# Mutating a nanobody against chloramphenicol acetyltransferase

The surface covered by this nanobody was a patch of short strands and connecting loops on chloramphenicol acetyltransferase from Desulfobacca acetoxidans. It mixed charged and polar side chains with a few hydrophobic ones.

Target sequence: MRMFTEIFNRLYTNYLRTLGAQIGRNTSISYKTDILQAYRVTIGSRCIIYKEVSIYIGPRGSLRMGDQSHLAPYSYLLIENNILRLGNKVAVGPFCGFFCHSNYFSEPGIPFCDSYVDGNILIGSNIFIGAQCIILPDTHIEDNVIVGANSLVKGTLENGHLYAGIPVKKIKRII

Starting nanobody: QVQLQESGGGLVQPGGSLRLSCAASGTDFSRDNVGWYRQAPGKERELVASIFSSDYKQYAESVEGRFTISRDNVKNTLYLQMNSLKPEDTAMYYCRDLVERSWGQGTQVTVSS

Folding the sequences together gives this model.
């Protein structure tokens, strides 16, 4: 079963390239992913996108991912017309949500389902994001950051630190 | 190509005020995440304040209540209003565009009696 899965993933990854995705060598994307607007996707080399990852990009949005990064299973990337960027050597745990676009509130009398907030998510290199993290619009994670599992992330997470919590707080310097 | 030019630094007495400006070309600040960082002698560069594309604002704890970040989308310019300045605020201040990953050249702020 795993050998057939790897063959299908290789075929699917090549199919995404025919749709206009820019995908580096030795990158594997699970055939069980859901990717809209593949031509808005740029992924480096030696990356892995595991099963049940969902990537939803609007006409003016983009996903950019560097080399040797991975998205573990069941991660949800709602980008719409925003930028989601991950650098090199980014390890994303399973069940993470990246929301560049979300329902919100705006004015009295407008239902929450008709109100939206948009913001970019910019993630550097050498990052570990633990399982079940929620990354909100207007997030910037600098290089060399660890985010503990079950964290709610917004704003800037400074280089060389461990962050965790709901919402995240700086826990300690790690390099 | 993106170019960022800081200005407005200088020498000021404790308790004084300064307004820093960062003029941008080659990018549209109204849609970018931008911020101010500072580096004091012998210390690492640290975040001072950020303003994100949604106008969400974030401040370092050490400056909250004293500094205000803003931008003028018509002039494509980022500002940092610094009130109640302390000697600890002495540093080189840098403008940064997080989307373009660009830095300005810096402007010196010195708070001294």
């Amino acid at each position: 079963m795993r050998m057939f899965t790897e063959i299908f993933n290789r075929l699917y990854t090549n199919y995404l390239r025919t749709l206009g995705a820019q995908i580096g060598r030795n990158t594997s994307i699970s055939y069980k992913t859901d990717i809209l607007q593949a031509y808005r996707v740029t992924i480096g080399s030696r990356c892995i996108i595991y099963k049940e990852v969902s990537i939803y990009i609007g006409p003016r949005g983009s996903l950019r991912m560097g080399d040797q990064s991975h998205l573990a299973p069941y991660s949800y990337l709602l980008i719409e017309n925003n930028i989601l960027r991950l650098g090199n050597k980014v390890a994303v745990g399973p069940f993470c949500g990246f929301f560049c676009h979300s329902n919100y509130f705006s004015e009295p009398g407008i239902p929450f389902c008709d109100s939206y907030v948009d913001g970019n998510i910019l993630i550097g290199s050498n990052i570990f994001i633990g399982a079940q993290c929620i990354i909100l619009p207007d997030t910037h994670i600098e290089d060399n950051v660890i985010v503990g599992a079950n964290s709610l992330v917004k704003g800037t997470l400074e280089n060389g630190h461990l962050y965790a919590g709901i919402p995240v707080k700086k826990i300690k310097r790690i390099i | 190509q993106v170019q960022l030019q800081e200005s407005g630094g200088g020498l000021v007495q404790p308790g004084g005020s300064l307004r820093l400006s960062c003029a941008a070309s080659g990018t549209d600040f109204s849609r970018d995440n931008v911020g101010w960082y500072r580096q004091a002698p012998g210390k690492e560069r640290e975040l001072v304040a950020s303003i994100f594309s949604s106008d969400y604002k974030q401040y370092a704890e050490s400056v909250e209540g004293r500094f205000t970040i803003s931008r003028d989308n018509v002039k494509n310019t980022l500002y940092l209003q610094m009130n109640s300045l302390k000697p600890e605020d002495t540093a080189m201040y840098y403008c940064r565009d997080l989307v373009e990953r660009s830095w300005g050249q810096g402007t010196q702020v010195t708070v001294s009696s």

Numbering runs sequentially along each chain, without an antibody scheme. Each mutant was compared with the parent, the best design at that point, and only improvements were carried forward. All structures and effects here are computational predictions, untested at the bench.

## S53->L

S53->L, in the nanobody's CDR2 loop, was predicted to be neutral. Serine had grazed target D118, G119, N120 and D138, while leucine settled against G119 to no evident advantage.

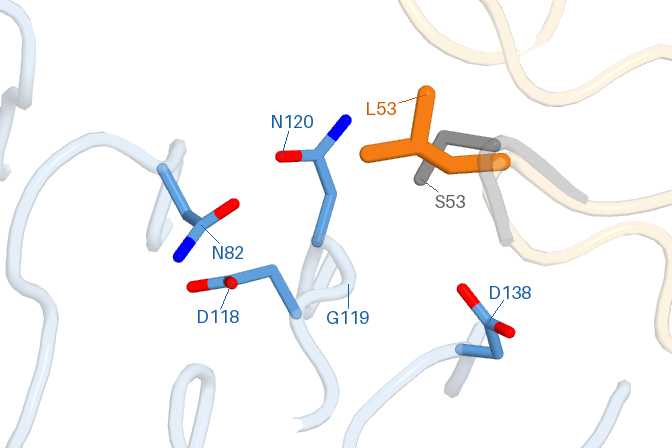
S53->L near target G119 and D138, with the old side chain gray, the new one orange and target residues blue. The close-ups each come from a single predicted structure, whose polar contacts are dashed; the text goes by what most predictions agree on, which may be fewer bonds.

## Q58->N

Computed binding held steady with Q58->N in CDR2. The shorter amide still hydrogen-bonded to target T156 but lost glutamine's bond to that residue's backbone and its packing against G155 and T156. Gains elsewhere, including nanobody V99 against target I83 and L122, may have compensated.

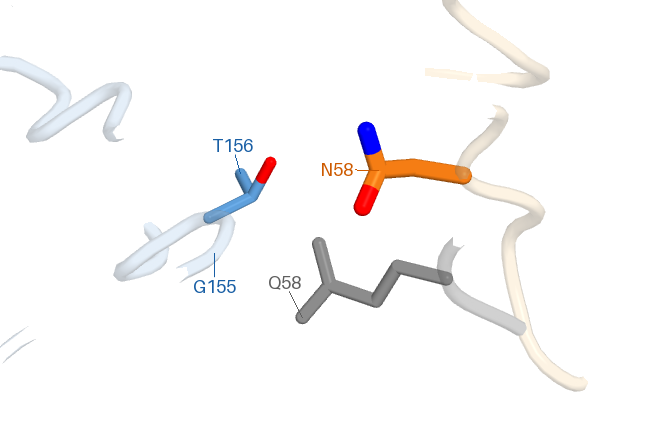
Q58->N beside target G155 and T156.

## N33->H

Predicted affinity fell sharply with N33->H in CDR1. Asparagine had rested against target L122, and the mutant could not be placed reliably on the target. The ring may have been too bulky, though there was no dependable structure to confirm it.

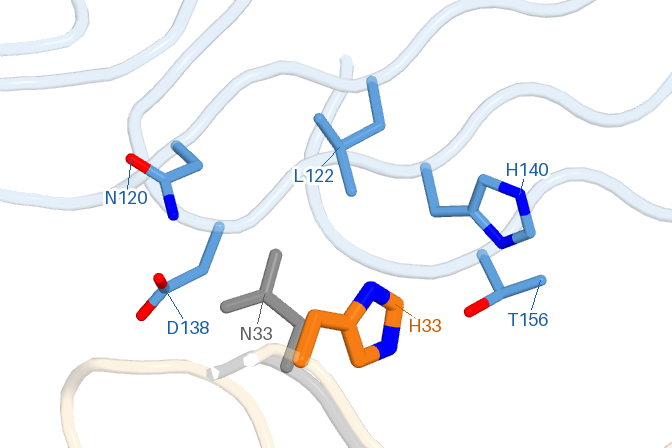
N33->H with target N120, L122 and H140.

## R101->K

In CDR3, R101->K left predicted affinity about where it was. Arginine had lain against target R85 despite their shared positive charge, whereas lysine made no lasting contact. Lost packing and reduced repulsion may have cancelled out.

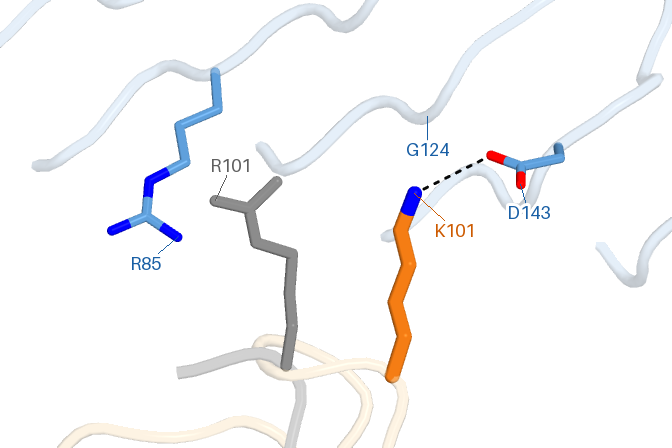
R101->K near target R85 and D143.

## F52->Y

F52->Y in CDR2 was predicted to be strongly deleterious. Phenylalanine had nestled against target D138, H140 and G155, and the mutant yielded no trustworthy complex. Tyrosine adds only a hydroxyl, suggesting that this spot lacked the room or a partner for it.

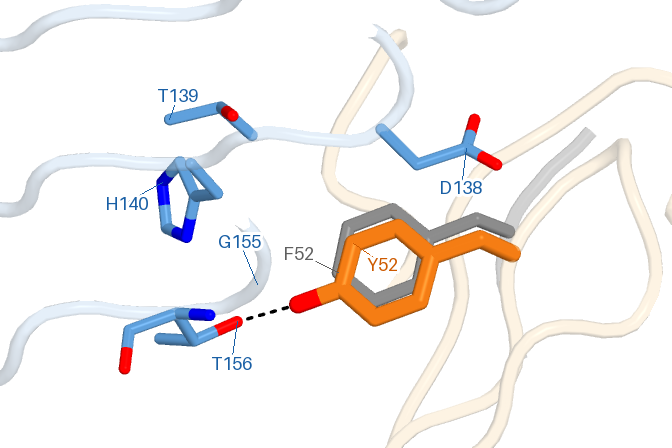
F52->Y among target D138, H140 and G155.

## N33->T

N33->T made no real difference to computed binding. Threonine only brushed target N120 and L122, where asparagine had packed against L122. Set beside histidine, this suggested that compact size mattered more here than close contact.

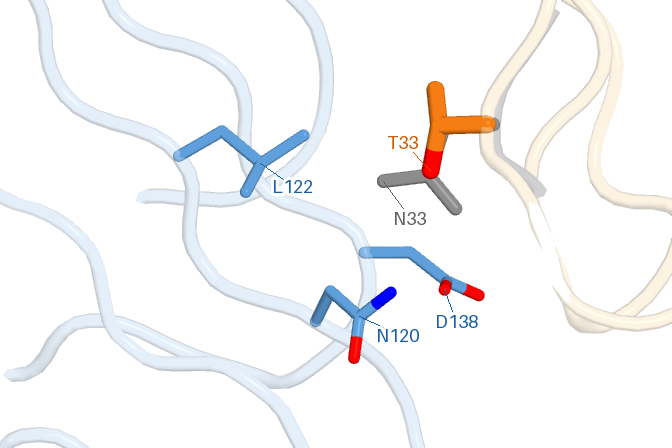
N33->T near target N120 and L122.

## S54->K

Predicted affinity rose with S54->K in CDR2, and this mutant became the parent. Serine's hydrogen bond to target D138 disappeared, and lysine merely skimmed target Y116. However, the backbone of nanobody S53 now bonded to D138, and nanobody N33 to target N120, so the benefit may have come through these neighbors.

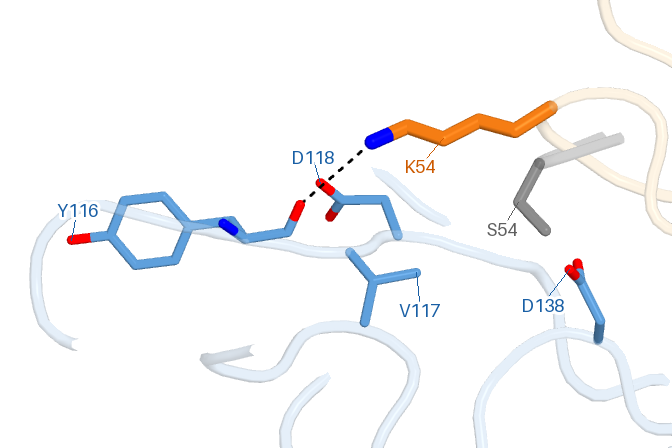
S54->K with target Y116, D118 and D138.

## L98->Y

Computed binding went up greatly with L98->Y in CDR3, which was kept. Like leucine, tyrosine leaned on target H140 and hydrogen-bonded through its backbone to target R85. An aromatic ring may suit the flat histidine better. New hydrogen bonds also linked nanobody S50 to target T156 and the nanobody L47 backbone to target E158.

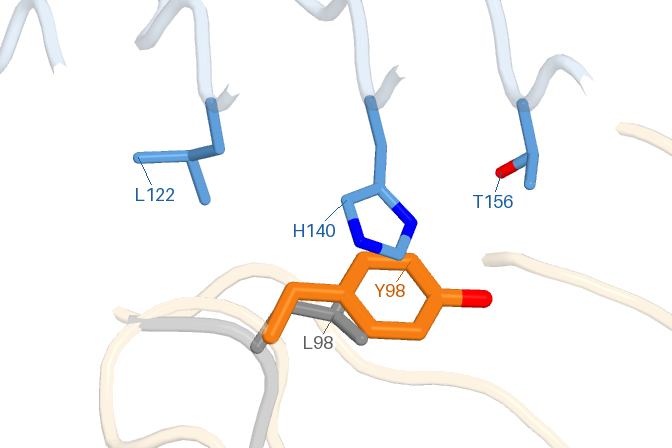
L98->Y beside target L122, H140 and T156.

## S53->L alongside K54 and Y98

On this parent, S53->L made predicted affinity fall steeply. Serine was by now hydrogen-bonded to target D138 and the backbone of D118, and the leucine mutant had no reliable placement. The once neutral swap probably became costly because serine's hydroxyl had acquired a job that leucine could not do.

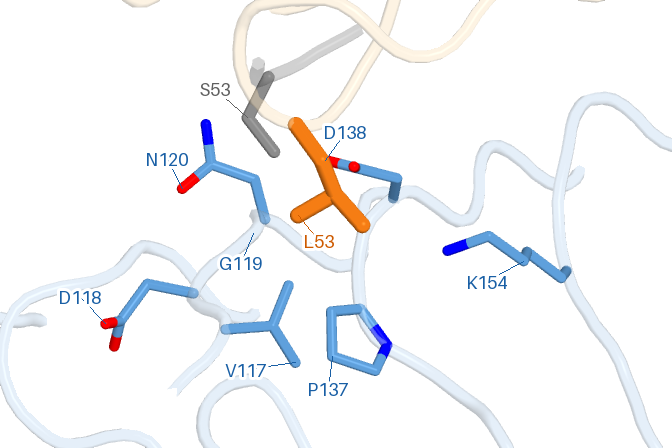
S53->L laid onto the parent's pose, near target D118 and D138.

## R101->E

The charge reversal R101->E sent computed binding far down. Glutamate stayed against target R85 and turned a like-charge pairing into a salt bridge, which ordinarily helps. Nanobody Q58 lost a hydrogen bond to target T156 while nanobody N33 gained one to target D138, leaving so large a drop unexplained.

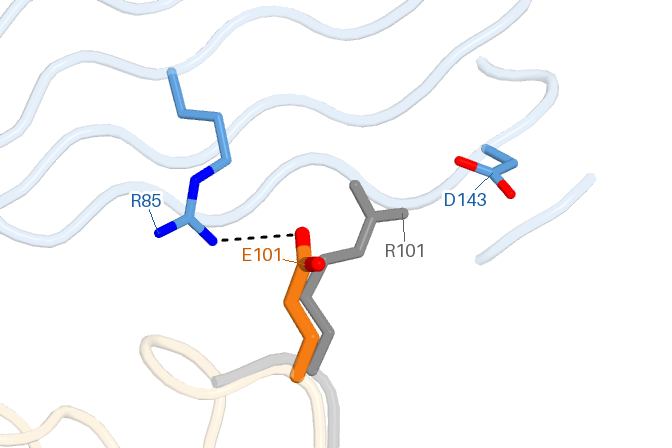
R101->E with target R85 and D143.

## V34->F

V34->F in CDR1 was predicted to be beneficial and joined the parent. Neither residue kept contact with the target, but nanobody R31 gained a hydrogen bond to the backbone of target N81. The larger side chain may have acted indirectly by repositioning its loop.

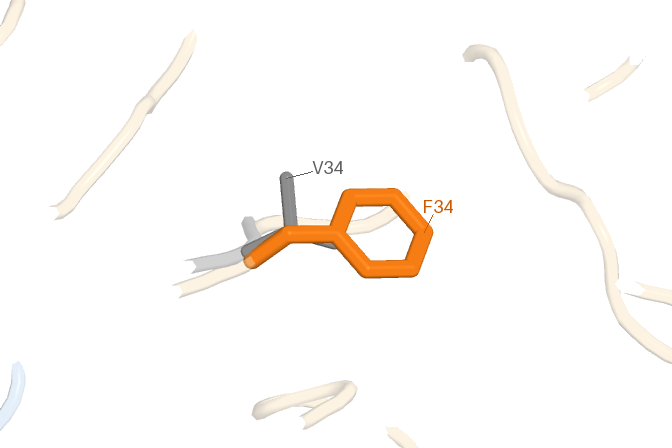
V34->F, with no target residue close enough to draw.

## Y98->S

Predicted affinity fell a long way with Y98->S. Serine preserved the contact with target H140, added a hydrogen bond to it and bonded through its backbone to target R85. These contacts did not explain the loss, though a small hydroxyl group may be a poor substitute for a broad ring.

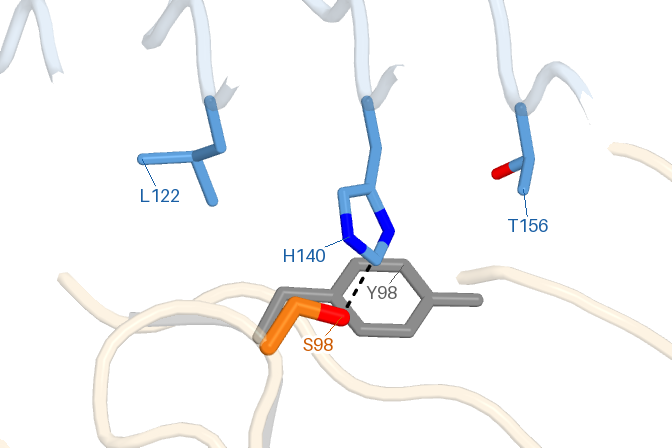
Y98->S near target L122 and H140.

## S53->Q and K54->S

Together, S53->Q and K54->S raised computed binding, and both were carried forward. Glutamine traded serine's hydrogen bonds for glancing contacts with target N82, D118, N120 and D138. The restored S54 bonded to D138 again, and nanobody F52 gained contact with target T139. S54 may have taken over the hold on D138, but neither mutation could be credited alone.

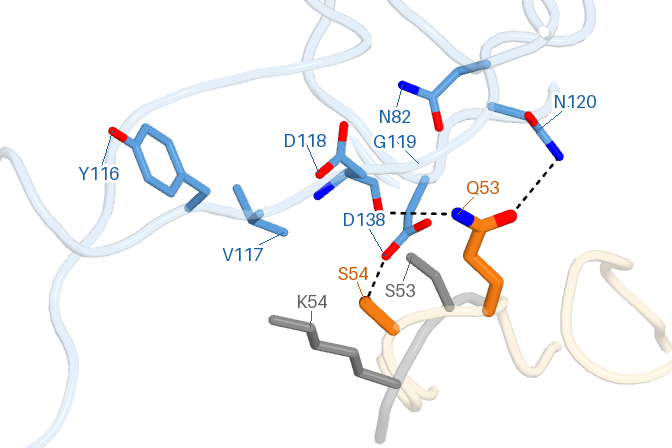
S53->Q and K54->S with target N82, D118, N120 and D138.

## R96->Y

R96->Y in CDR3 was predicted to be highly deleterious. Arginine had formed a salt bridge with target E142, while tyrosine found no steady partner. New contacts between nanobody N33 and target H140 did not make up the difference, pointing to the value of the charge pair.

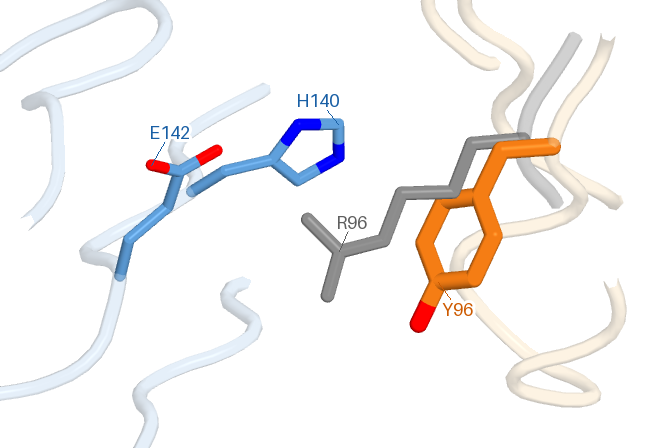
R96->Y beside target H140 and E142.

## Y56->F

With Y56->F in CDR2, predicted affinity was essentially unchanged. The ring still lay against target K154 and now also met D138, so the hydroxyl appeared dispensable.

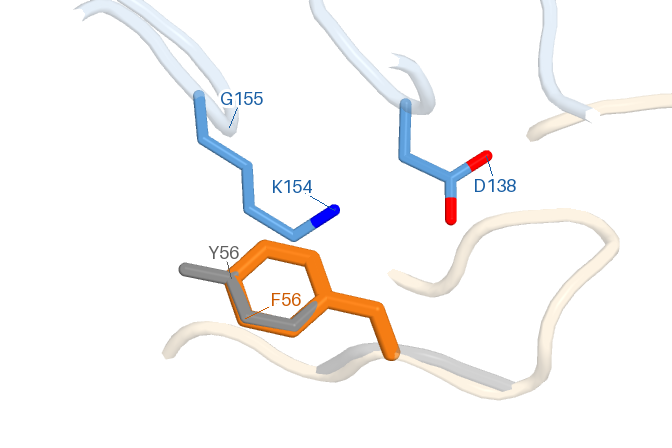
Y56->F near target D138 and K154.

## S50->N

Computed binding went down with S50->N in CDR2. Both residues hydrogen-bonded to target T156, but in the nanobody framework Y37 lost its hydrogen bond to target E142, E44 its salt bridge to target R173, and L47 its contact with T156. The larger amide may have nudged the framework away.

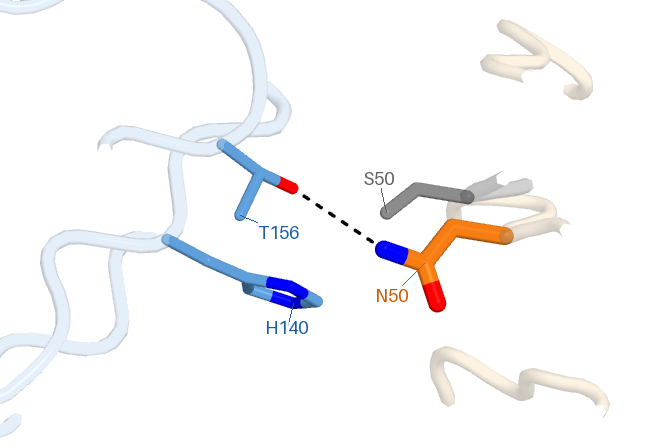
S50->N with target H140 and T156.

## Y98->K

Y98->K brought a large fall in predicted affinity. Lysine retained the backbone bond to target R85 and the contact with target H140, but nanobody F52 came away from H140 and nanobody S50 lost its bond to target T156. A flexible, charged chain apparently could not support its neighbors as the ring had.

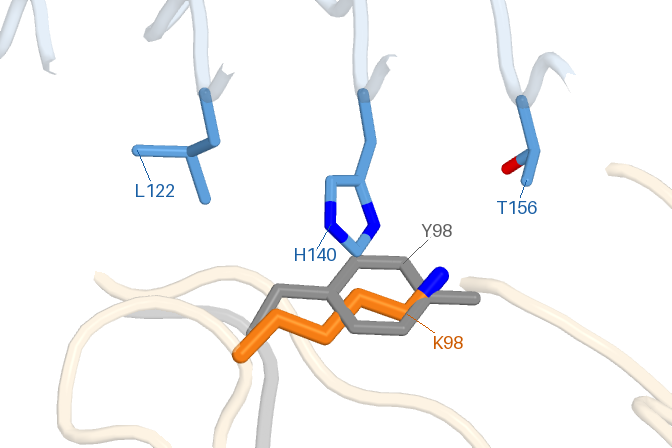
Y98->K among target L122, H140 and T156.

## F52->L

Computed binding dropped heavily with F52->L. Leucine still reached target D138 and G155 but no longer T139 or H140, and the salt bridge from nanobody E44 to target R173 was also lost. The smaller, branched side chain probably covered too little of this surface.

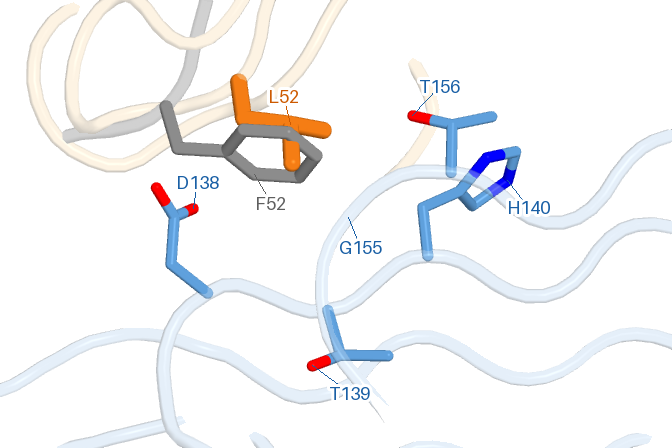
F52->L beside target D138, T139, H140 and G155.

## The design with V34->F, S53->Q and L98->Y

The best design came from the double mutant and carried V34->F, S53->Q and L98->Y, with position 54 back at serine. Its modelled interface was confident, and its predicted binding was far better than at the start.

Final nanobody: QVQLQESGGGLVQPGGSLRLSCAASGTDFSRDNFGWYRQAPGKERELVASIFQSDYKQYAESVEGRFTISRDNVKNTLYLQMNSLKPEDTAMYYCRDYVERSWGQGTQVTVSS

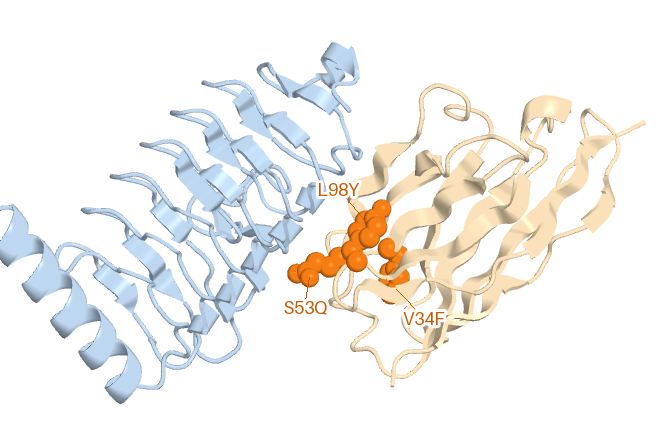
The final complex, with the target pale blue, the nanobody pale orange and side chains that differ from the start as orange spheres.

## What this target wants from a binder

The predictions favored aromatic rings around target H140. At nanobody position 98, tyrosine far outdid leucine, serine and lysine. Position 52 called for phenylalanine, with both tyrosine and leucine strongly disfavored.

Around those rings, the favored design paired nanobody R96 with target E142, kept a small serine at 50 for target T156, and offered target D138 a hydrogen bond from CDR2. Framework residues Y37, E44 and L47 extended the interface, though they were never mutated. Phenylalanine at 34 helped without direct contact, while positions 56, 58 and 101 tolerated conservative swaps.

The models argued against histidine at nanobody position 33, tyrosine at 96, asparagine at 50 and glutamate at 101, however inviting its salt bridge looked. They also disfavored leucine at 53 when the serine there was holding target D118 and D138, so a mutation tolerated in one parent needs checking again in the next.